Student: A glutamine sits among hydrophobic and acidic neighbours on a helix of the UPF0223 protein YktA from Bacillus subtilis. What suits this surface?

The target sequence is: MEYQYPMNEDWTTEEAVDVIAFFQQVELAYEKGADREELLKAYRRFKEIVPGKAEEKKLCGEFEEQSTYSPYRTVKQARESDHAKIKM

The starting nanobody is: QVQLVETGGGLVQPGGSLRLSCTASGFSFAIYTMNWVRQAPGKGLEWLSGILANGGTTSYADSVKGRFTISRDNAKNTLYLQMNSLQPDDTAVYFCARSGGLLLLFSLDGLDYWGQGTQVTVSS

Here is the predicted structure of the unmutated complex.
């Protein structure tokens, strides 16, 4: 089965790319390590597109269910860490 | 139908440069991680470089870091590889490949569609 990023058909192409970029930063953090500043920048943009807590929880939940990677824990570690790289 | 078509290969002298292009069709190119892979004669596949959808995050294998540059133009559905300081060891068929979705970024295991490849030969 092919795993898919969470999608909303109401997003423009630009918005979809930016949402996917955030989830890709989470993937990098678990697999290879993510640049802290790029991860946080991608999260800020994600929140501009998905400002509501309920939708954020739904999308992040769908992503975590498929990947086992936690966007919540990743963003938390990025906010709390002194390190330039975030590795989960 | 997903298609990836590489162009720009050829014969080049040691120390020379080439720019490869990969034109994509049949899918929403802008939202996929894209990769370059090569296969030298008689050898296995070697992942070289990848670039995320937003174009801002790239990764390189140690063997090409500093000499090769990956880029993309989402408006033209085109992926590029600028190759500088080419050496005979770089002789290979070069493939453009798409990451198949989430997981296994920047690796051979995550790639679902491949181009036919373009030959690069570095020889005196």
């Amino acid at each position: 089965m092919e795993y898919q990023y969470p999608m909303n058909e109401d997003w423009t192409t630009e918005e979809a790319v930016d949402v996917i970029a955030f989830f890709q930063q989470v993937e990098l953090a678990y697999e290879k390590g993510a640049d802290r500043e790029e991860l946080l920048k991608a999260y800020r943009r994600f929140k501009e597109i998905v400002p509501g807590k309920a939708e954020e929880k739904k999308l992040c939940g769908e992503f975590e269910e498929q990947s086992t990677y936690s966007p919540y824990r990743t963003v938390k570690q990025a906010r709390e860490s002194d390190h330039a790289k975030i590795k989960m | 139908q997903v298609q990836l078509v590489e162009t720009g290969g050829g014969l080049v002298q040691p120390g020379g440069s080439l720019r490869l292009s990969c034109t994509a069709s049949g899918f929403s190119f802008a939202i996929y991680t894209m990769n370059w892979v090569r296969q030298a004669p008689g050898k296995g596949l070697e992942w070289l470089s990848g670039i995320l959808a937003n174009g801002g995050t790239t990764s390189y294998a140690d063997s090409v870091k500093g000499r090769f540059t990956i880029s993309r133009d989402n408006a033209k559905n085109t992926l590029y590889l600028q190759m500088n300081s080419l050496q005979p060891d770089d002789t290979a068929v070069y493939f453009c490949a798409r990451s198949g979705g989430l997981l296994l970024l920047f690796s051979l295991d995550g790639l679902d569609y491949w181009g036919q490849g373009t030959q690069v030969t570095v020889s005196s």

Tutor: That is target Gln24. All structures and binding outcomes here are computed predictions, not measurements. Numbering runs sequentially along each chain, without an antibody scheme.

Student: Round one swaps L105G in CDR3, the nanobody's third binding loop. What happens?

Tutor: Computed binding stays equally poor. With or without the leucine side chain, the binder cannot be placed reliably. The start remains the working design.

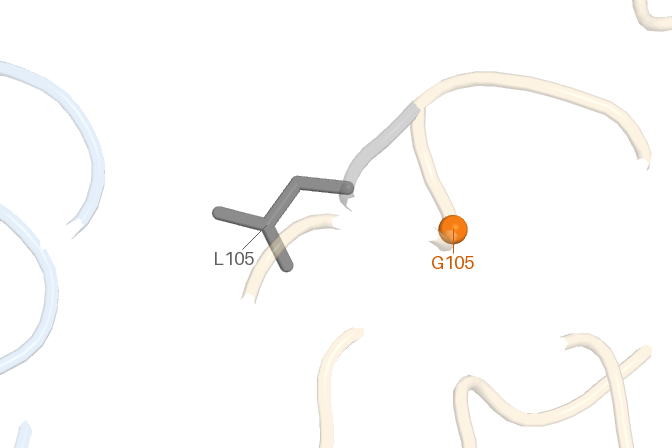
L105G, old side chain gray and new orange, with no target residues (blue when shown) close enough to draw. Each close-up shows one of several predicted models, with close polar atoms joined by dashes; some don't hold up in repeat predictions, and the text doesn't count them.

Student: What about G101S/L105D, both in CDR3?

Tutor: Predicted binding is no better. Adding a hydroxyl and a negative charge leaves the placement uncertain.

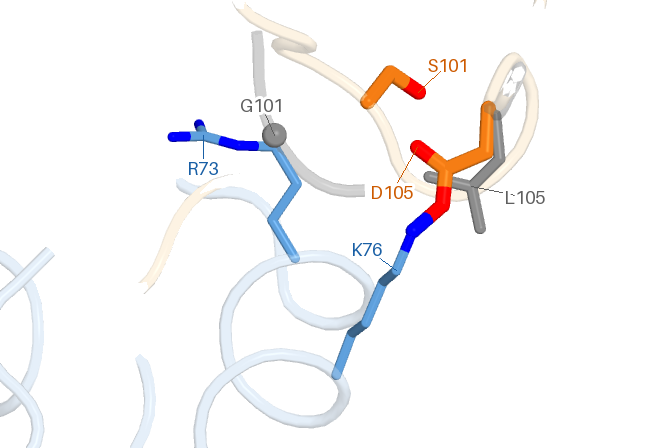
G101S/L105D with target Arg73 and Lys76.

Student: And A53S/G100A, in CDR2 and CDR3?

Tutor: The modelled interaction is just as poor. Both residues grow slightly, but no dependable interface appears.

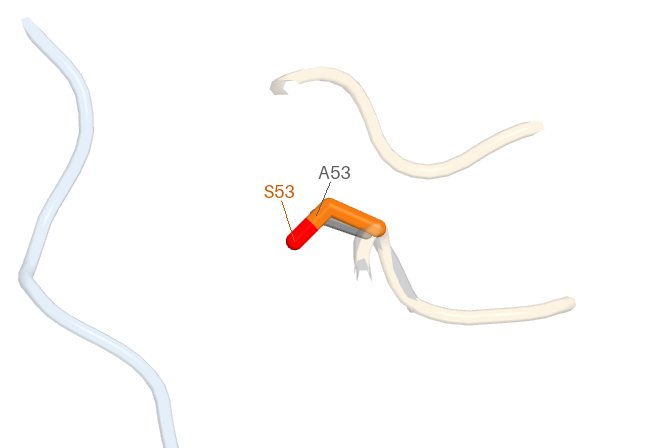
A53S, with no target residue near enough to draw.

Student: Round four tries T57Q/L105Q in those same loops.

Tutor: Computed binding doesn't budge. Glutamines can hydrogen-bond, but there is no trustworthy arrangement in which to identify partners.

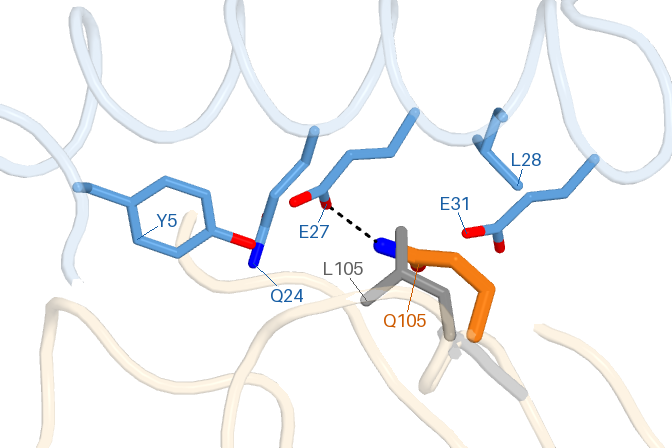
L105Q with target Tyr5, Gln24, Glu27, Leu28 and Glu31.

Student: And L105Q alone?

Tutor: It is expected to be an equally poor binder, again without a settled position. None of these swaps is kept.

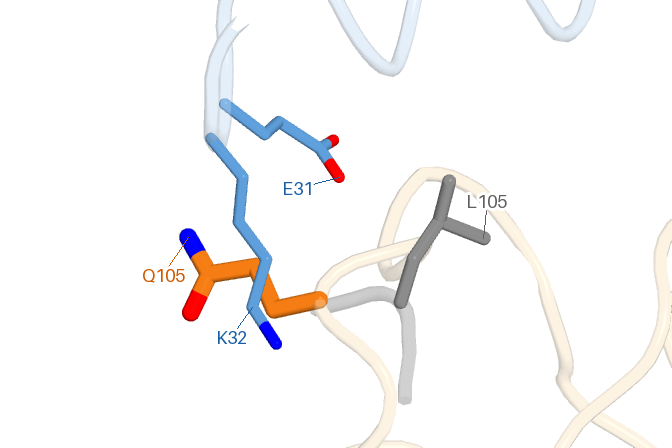
L105Q with target Glu31 and Lys32.

Student: Round six moves to CDR1 with S28T/I31F.

Tutor: The modelled interaction gets stronger, and this becomes the working design. The binder now has a credible position, with its Phe31 against target Met7, Ala16, Val17 and Ile20, a hydrophobic patch that plausibly suits a broad ring. Binder Thr28 makes no consistent contact, though this round cannot separate the two swaps.

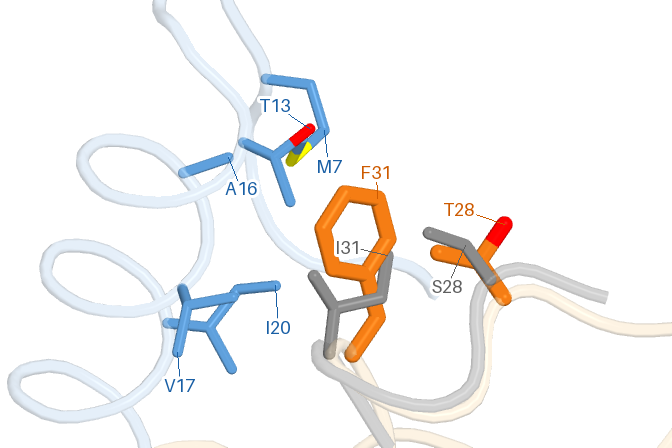
S28T/I31F with target Met7, Ala16, Val17 and Ile20.

Student: What does A30F/L103R do, in CDR1 and CDR3?

Tutor: Computed binding stays about level, so neither is kept. Binder Ala30 grazes target Val17, whereas Phe30 covers target Thr13, Ala16, Val17 and Ile20. Binder Phe31 loses two of those, Ala16 and Val17, so the rings may compete. At binder position 103, arginine keeps packing against target Tyr69, loses Ser67, and shifts backbone hydrogen bonding from Glu27 to Glu31 and Tyr69.

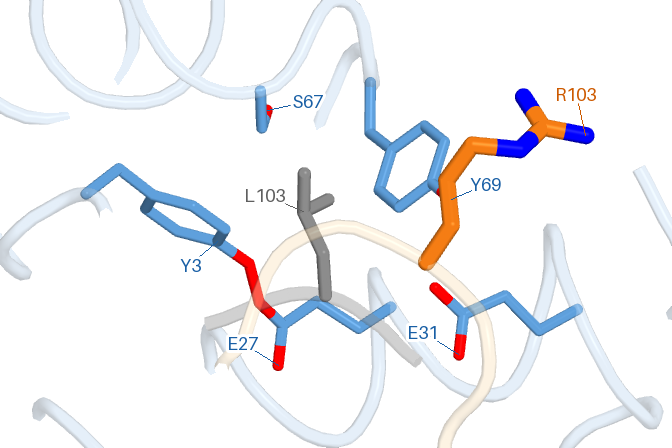
L103R with target Glu27, Glu31, Ser67 and Tyr69.

Student: Round eight is A53S by itself.

Tutor: Predicted binding is essentially unchanged, so alanine stays. Serine retains the backbone hydrogen bond to target Gln24 and adds one through its hydroxyl. Among other shifts, binder Thr57 loses its bond to target Glu38, perhaps offsetting the gain.

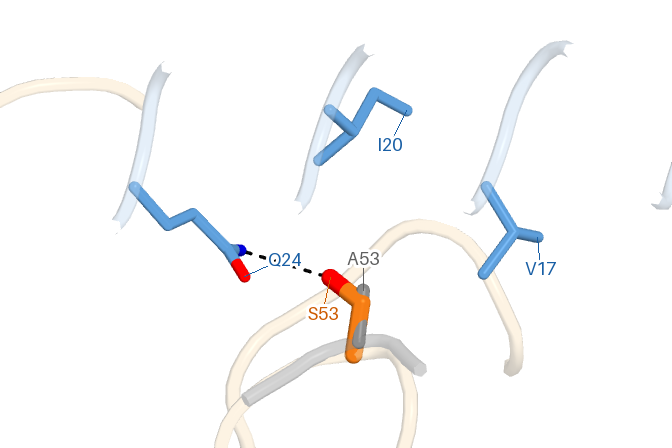
A53S with target Val17, Ile20 and Gln24.

Student: What about F31I, restoring the original residue?

Tutor: Computed binding goes down. Isoleucine touches target Val17 and Ile20 but misses Met7 and Ala16. Since binder Thr28 is unchanged, this isolates a benefit of phenylalanine, probably its longer reach. The ring stays.

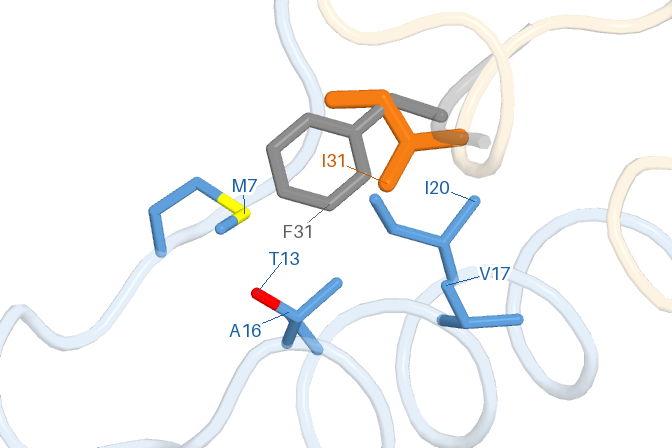
F31I with target Met7, Ala16, Val17 and Ile20.

Student: Round ten puts N54F into CDR2.

Tutor: That is predicted to impair binding severely, and it is dropped. Binder Asn54 rests against target Ala21, while the phenylalanine version has no reliable placement. The ring may be too bulky so close to the helix.

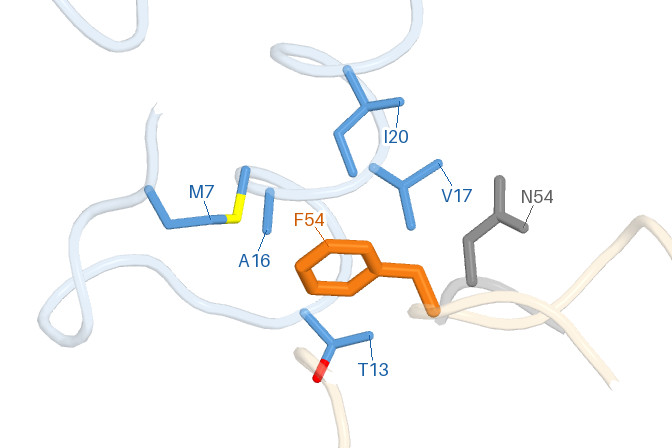
N54F with target Met7, Ala16, Val17 and Ile20.

Student: And L104Y/L105K in CDR3?

Tutor: The modelled interaction gets far weaker, so both leucines stay. Their backbones hydrogen-bond to target Glu31, and binder Leu105 lies against target Gln24, Glu27 and Leu28. Lysine might seem suited to those glutamates, yet the variant has no convincing position. Lost hydrophobic packing or tyrosine's bulk could be responsible, and neither swap can be singled out.

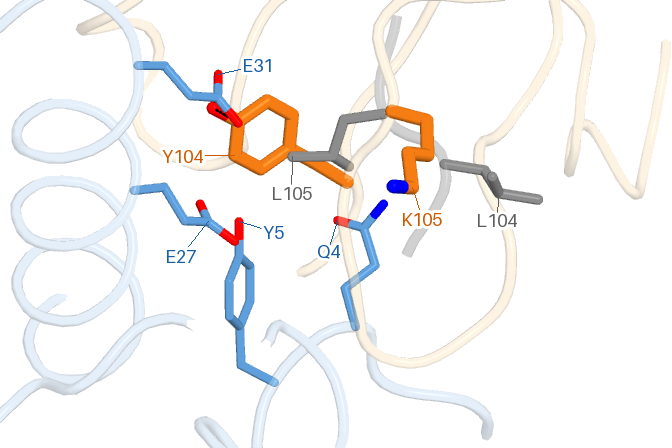
L104Y/L105K with target Gln4, Tyr5, Glu27 and Glu31.

Student: Round twelve is L52I in CDR2.

Tutor: Computed binding goes up slightly, and Ile52 joins the working design. Both isomers sit against target Gln24, and binder Thr57 loses its hydrogen bond to target Glu38. The contacts don't explain the gain.

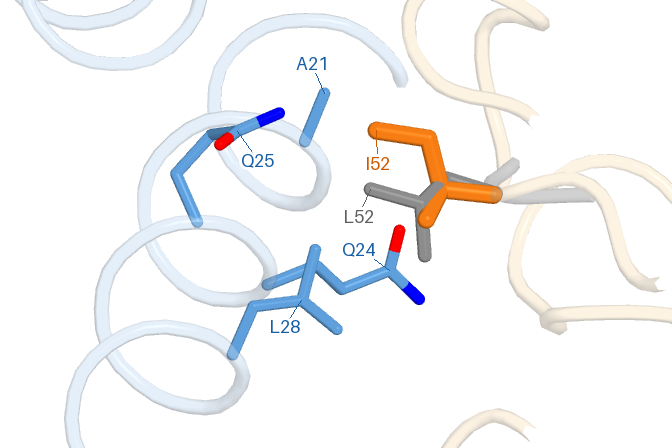
L52I with target Ala21, Gln24, Gln25 and Leu28.

Student: How does F31I fare in this background?

Tutor: It is again expected to be a weaker binder, so phenylalanine remains. Of the target's hydrophobic patch, isoleucine reaches only Ile20. Binder Ile52 also leaves target Gln24, and binder Asp112 approaches target Glu2, a like charge.

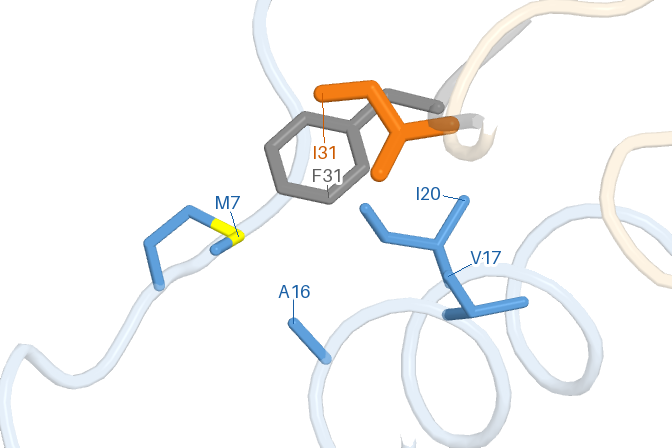
F31I with target Met7, Ala16, Val17 and Ile20.

Student: And A30I, next door?

Tutor: The modelled interaction weakens, and alanine stays. Isoleucine contacts target Thr13 and Val17, and binder Arg98 gains a salt bridge to target Glu2. However, binder Phe31 loses target Val17, and binder Leu104 loses its backbone bond to target Glu31. As with A30F, a larger neighbour seems to take surface away from the ring.

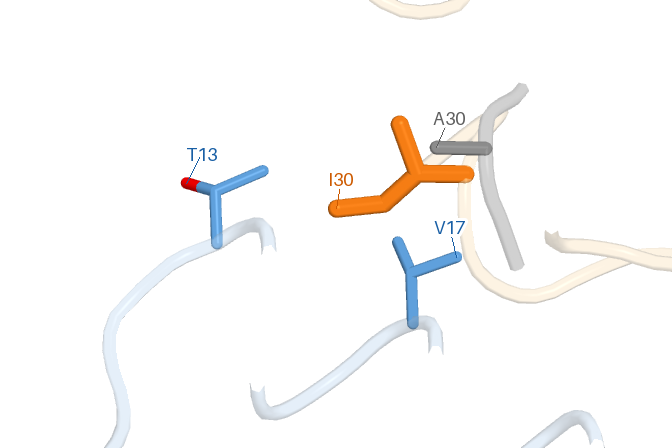
A30I with target Thr13 and Val17.

Student: Round fifteen tries T57L in CDR2.

Tutor: Computed binding falls sharply, so threonine stays. It hydrogen-bonds to target Gln25 while touching Leu28, whereas the leucine variant cannot be placed with confidence. This spot may need threonine's hydroxyl, its compactness, or both.

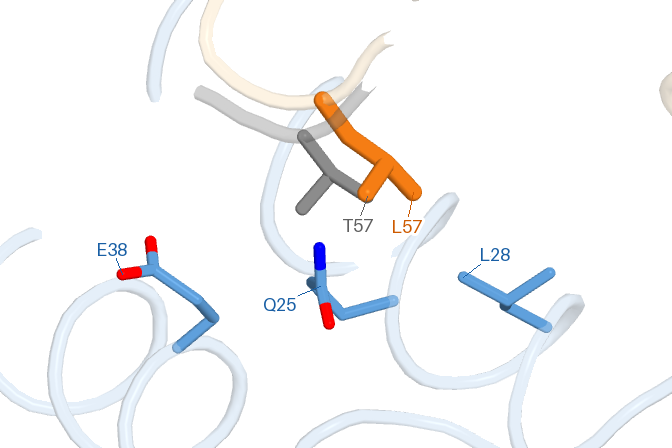
T57L with target Gln25, Leu28 and Glu38.

Student: What about Y32H in CDR1?

Tutor: It is predicted to improve binding and enters the working design. Tyrosine only brushes target Gln24, and histidine has no lasting contact. Elsewhere, binder Phe106 gains a backbone hydrogen bond to target Lys32, while binder Leu102 loses target Glu27. The benefit may be indirect, through how CDR3 settles.

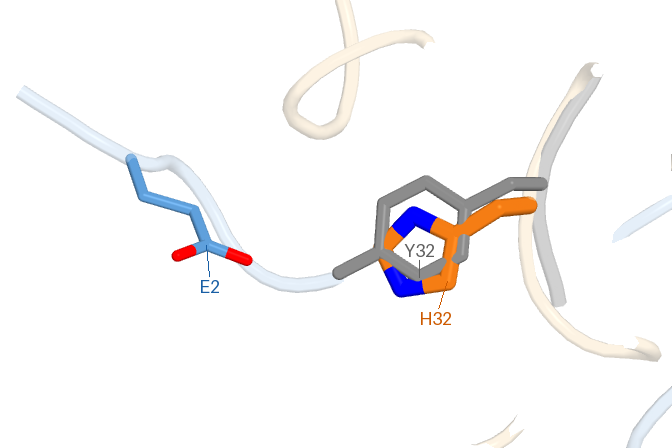
Y32H with target Glu2.

Student: And L102Q/L103N in CDR3?

Tutor: This is probably a weaker binder in the prediction, so the leucines stay. Binder Leu102 nestles against target Tyr3, Gln4, Tyr5 and Phe63. Glutamine adds hydrogen bonds to target Tyr3 and contact with Glu27, but loses Gln4 and Phe63. At binder position 103, asparagine hydrogen-bonds to target Tyr69 but gives up Tyr3 and the backbone bond to Glu27. The new polar bonds may not repay the lost packing on aromatic rings.

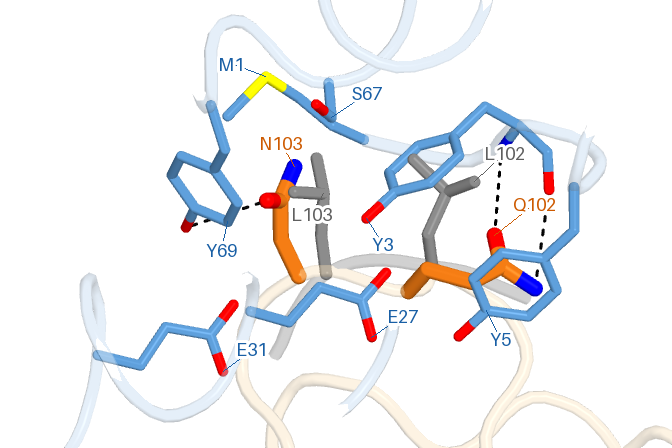
L102Q/L103N with target Tyr3, Tyr5, Glu27 and Tyr69.

Student: Which design comes out best overall?

Tutor: The one carrying S28T/I31F/Y32H/L52I. It is expected to be a far stronger binder than the start, with moderate confidence in its modelled interface.

Its sequence is: QVQLVETGGGLVQPGGSLRLSCTASGFTFAFHTMNWVRQAPGKGLEWLSGIIANGGTTSYADSVKGRFTISRDNAKNTLYLQMNSLQPDDTAVYFCARSGGLLLLFSLDGLDYWGQGTQVTVSS

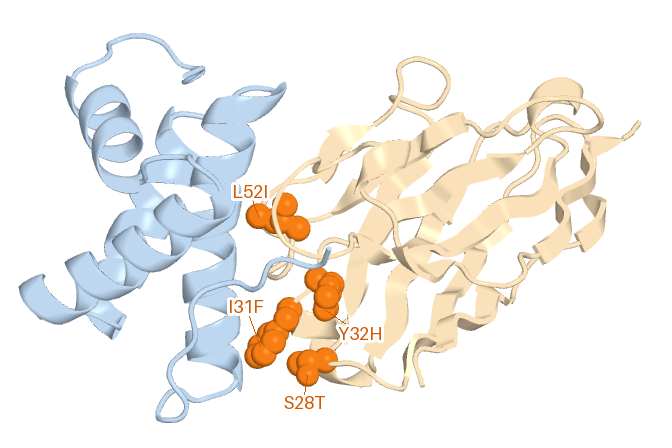
The whole complex, target pale blue and binder pale orange, with the side chains changed by S28T/I31F/Y32H/L52I as orange spheres.

Student: So what does this target want from a binder?

Tutor: The predictions favor phenylalanine at binder position 31, spanning target Met7, Ala16, Val17 and Ile20. Beside it they favor a small residue at 30, and histidine over tyrosine at 32.

Target Gln24 takes hydrogen bonds from binder Thr33 and the Ala53 backbone, with binder Ile52 against it. Compact polar residues suit binder positions 54, facing target Ala21, and 57, facing target Gln25 and Leu28.

In CDR3, the predictions lean toward hydrophobic side chains. Binder Leu102 and Leu103 meet the target's aromatic residues, while binder Leu105 and Phe106 cover target Leu28. The loop's backbone bonds to target Glu27, Glu31 and Lys32, and binder Arg98 pairs with target Glu2.

They argue against crowding or shrinking binder Phe31, putting bulky hydrophobic residues at 54 or 57, and trading the CDR3 leucines for polar residues. An extra hydrogen bond alone does not promise stronger computed binding.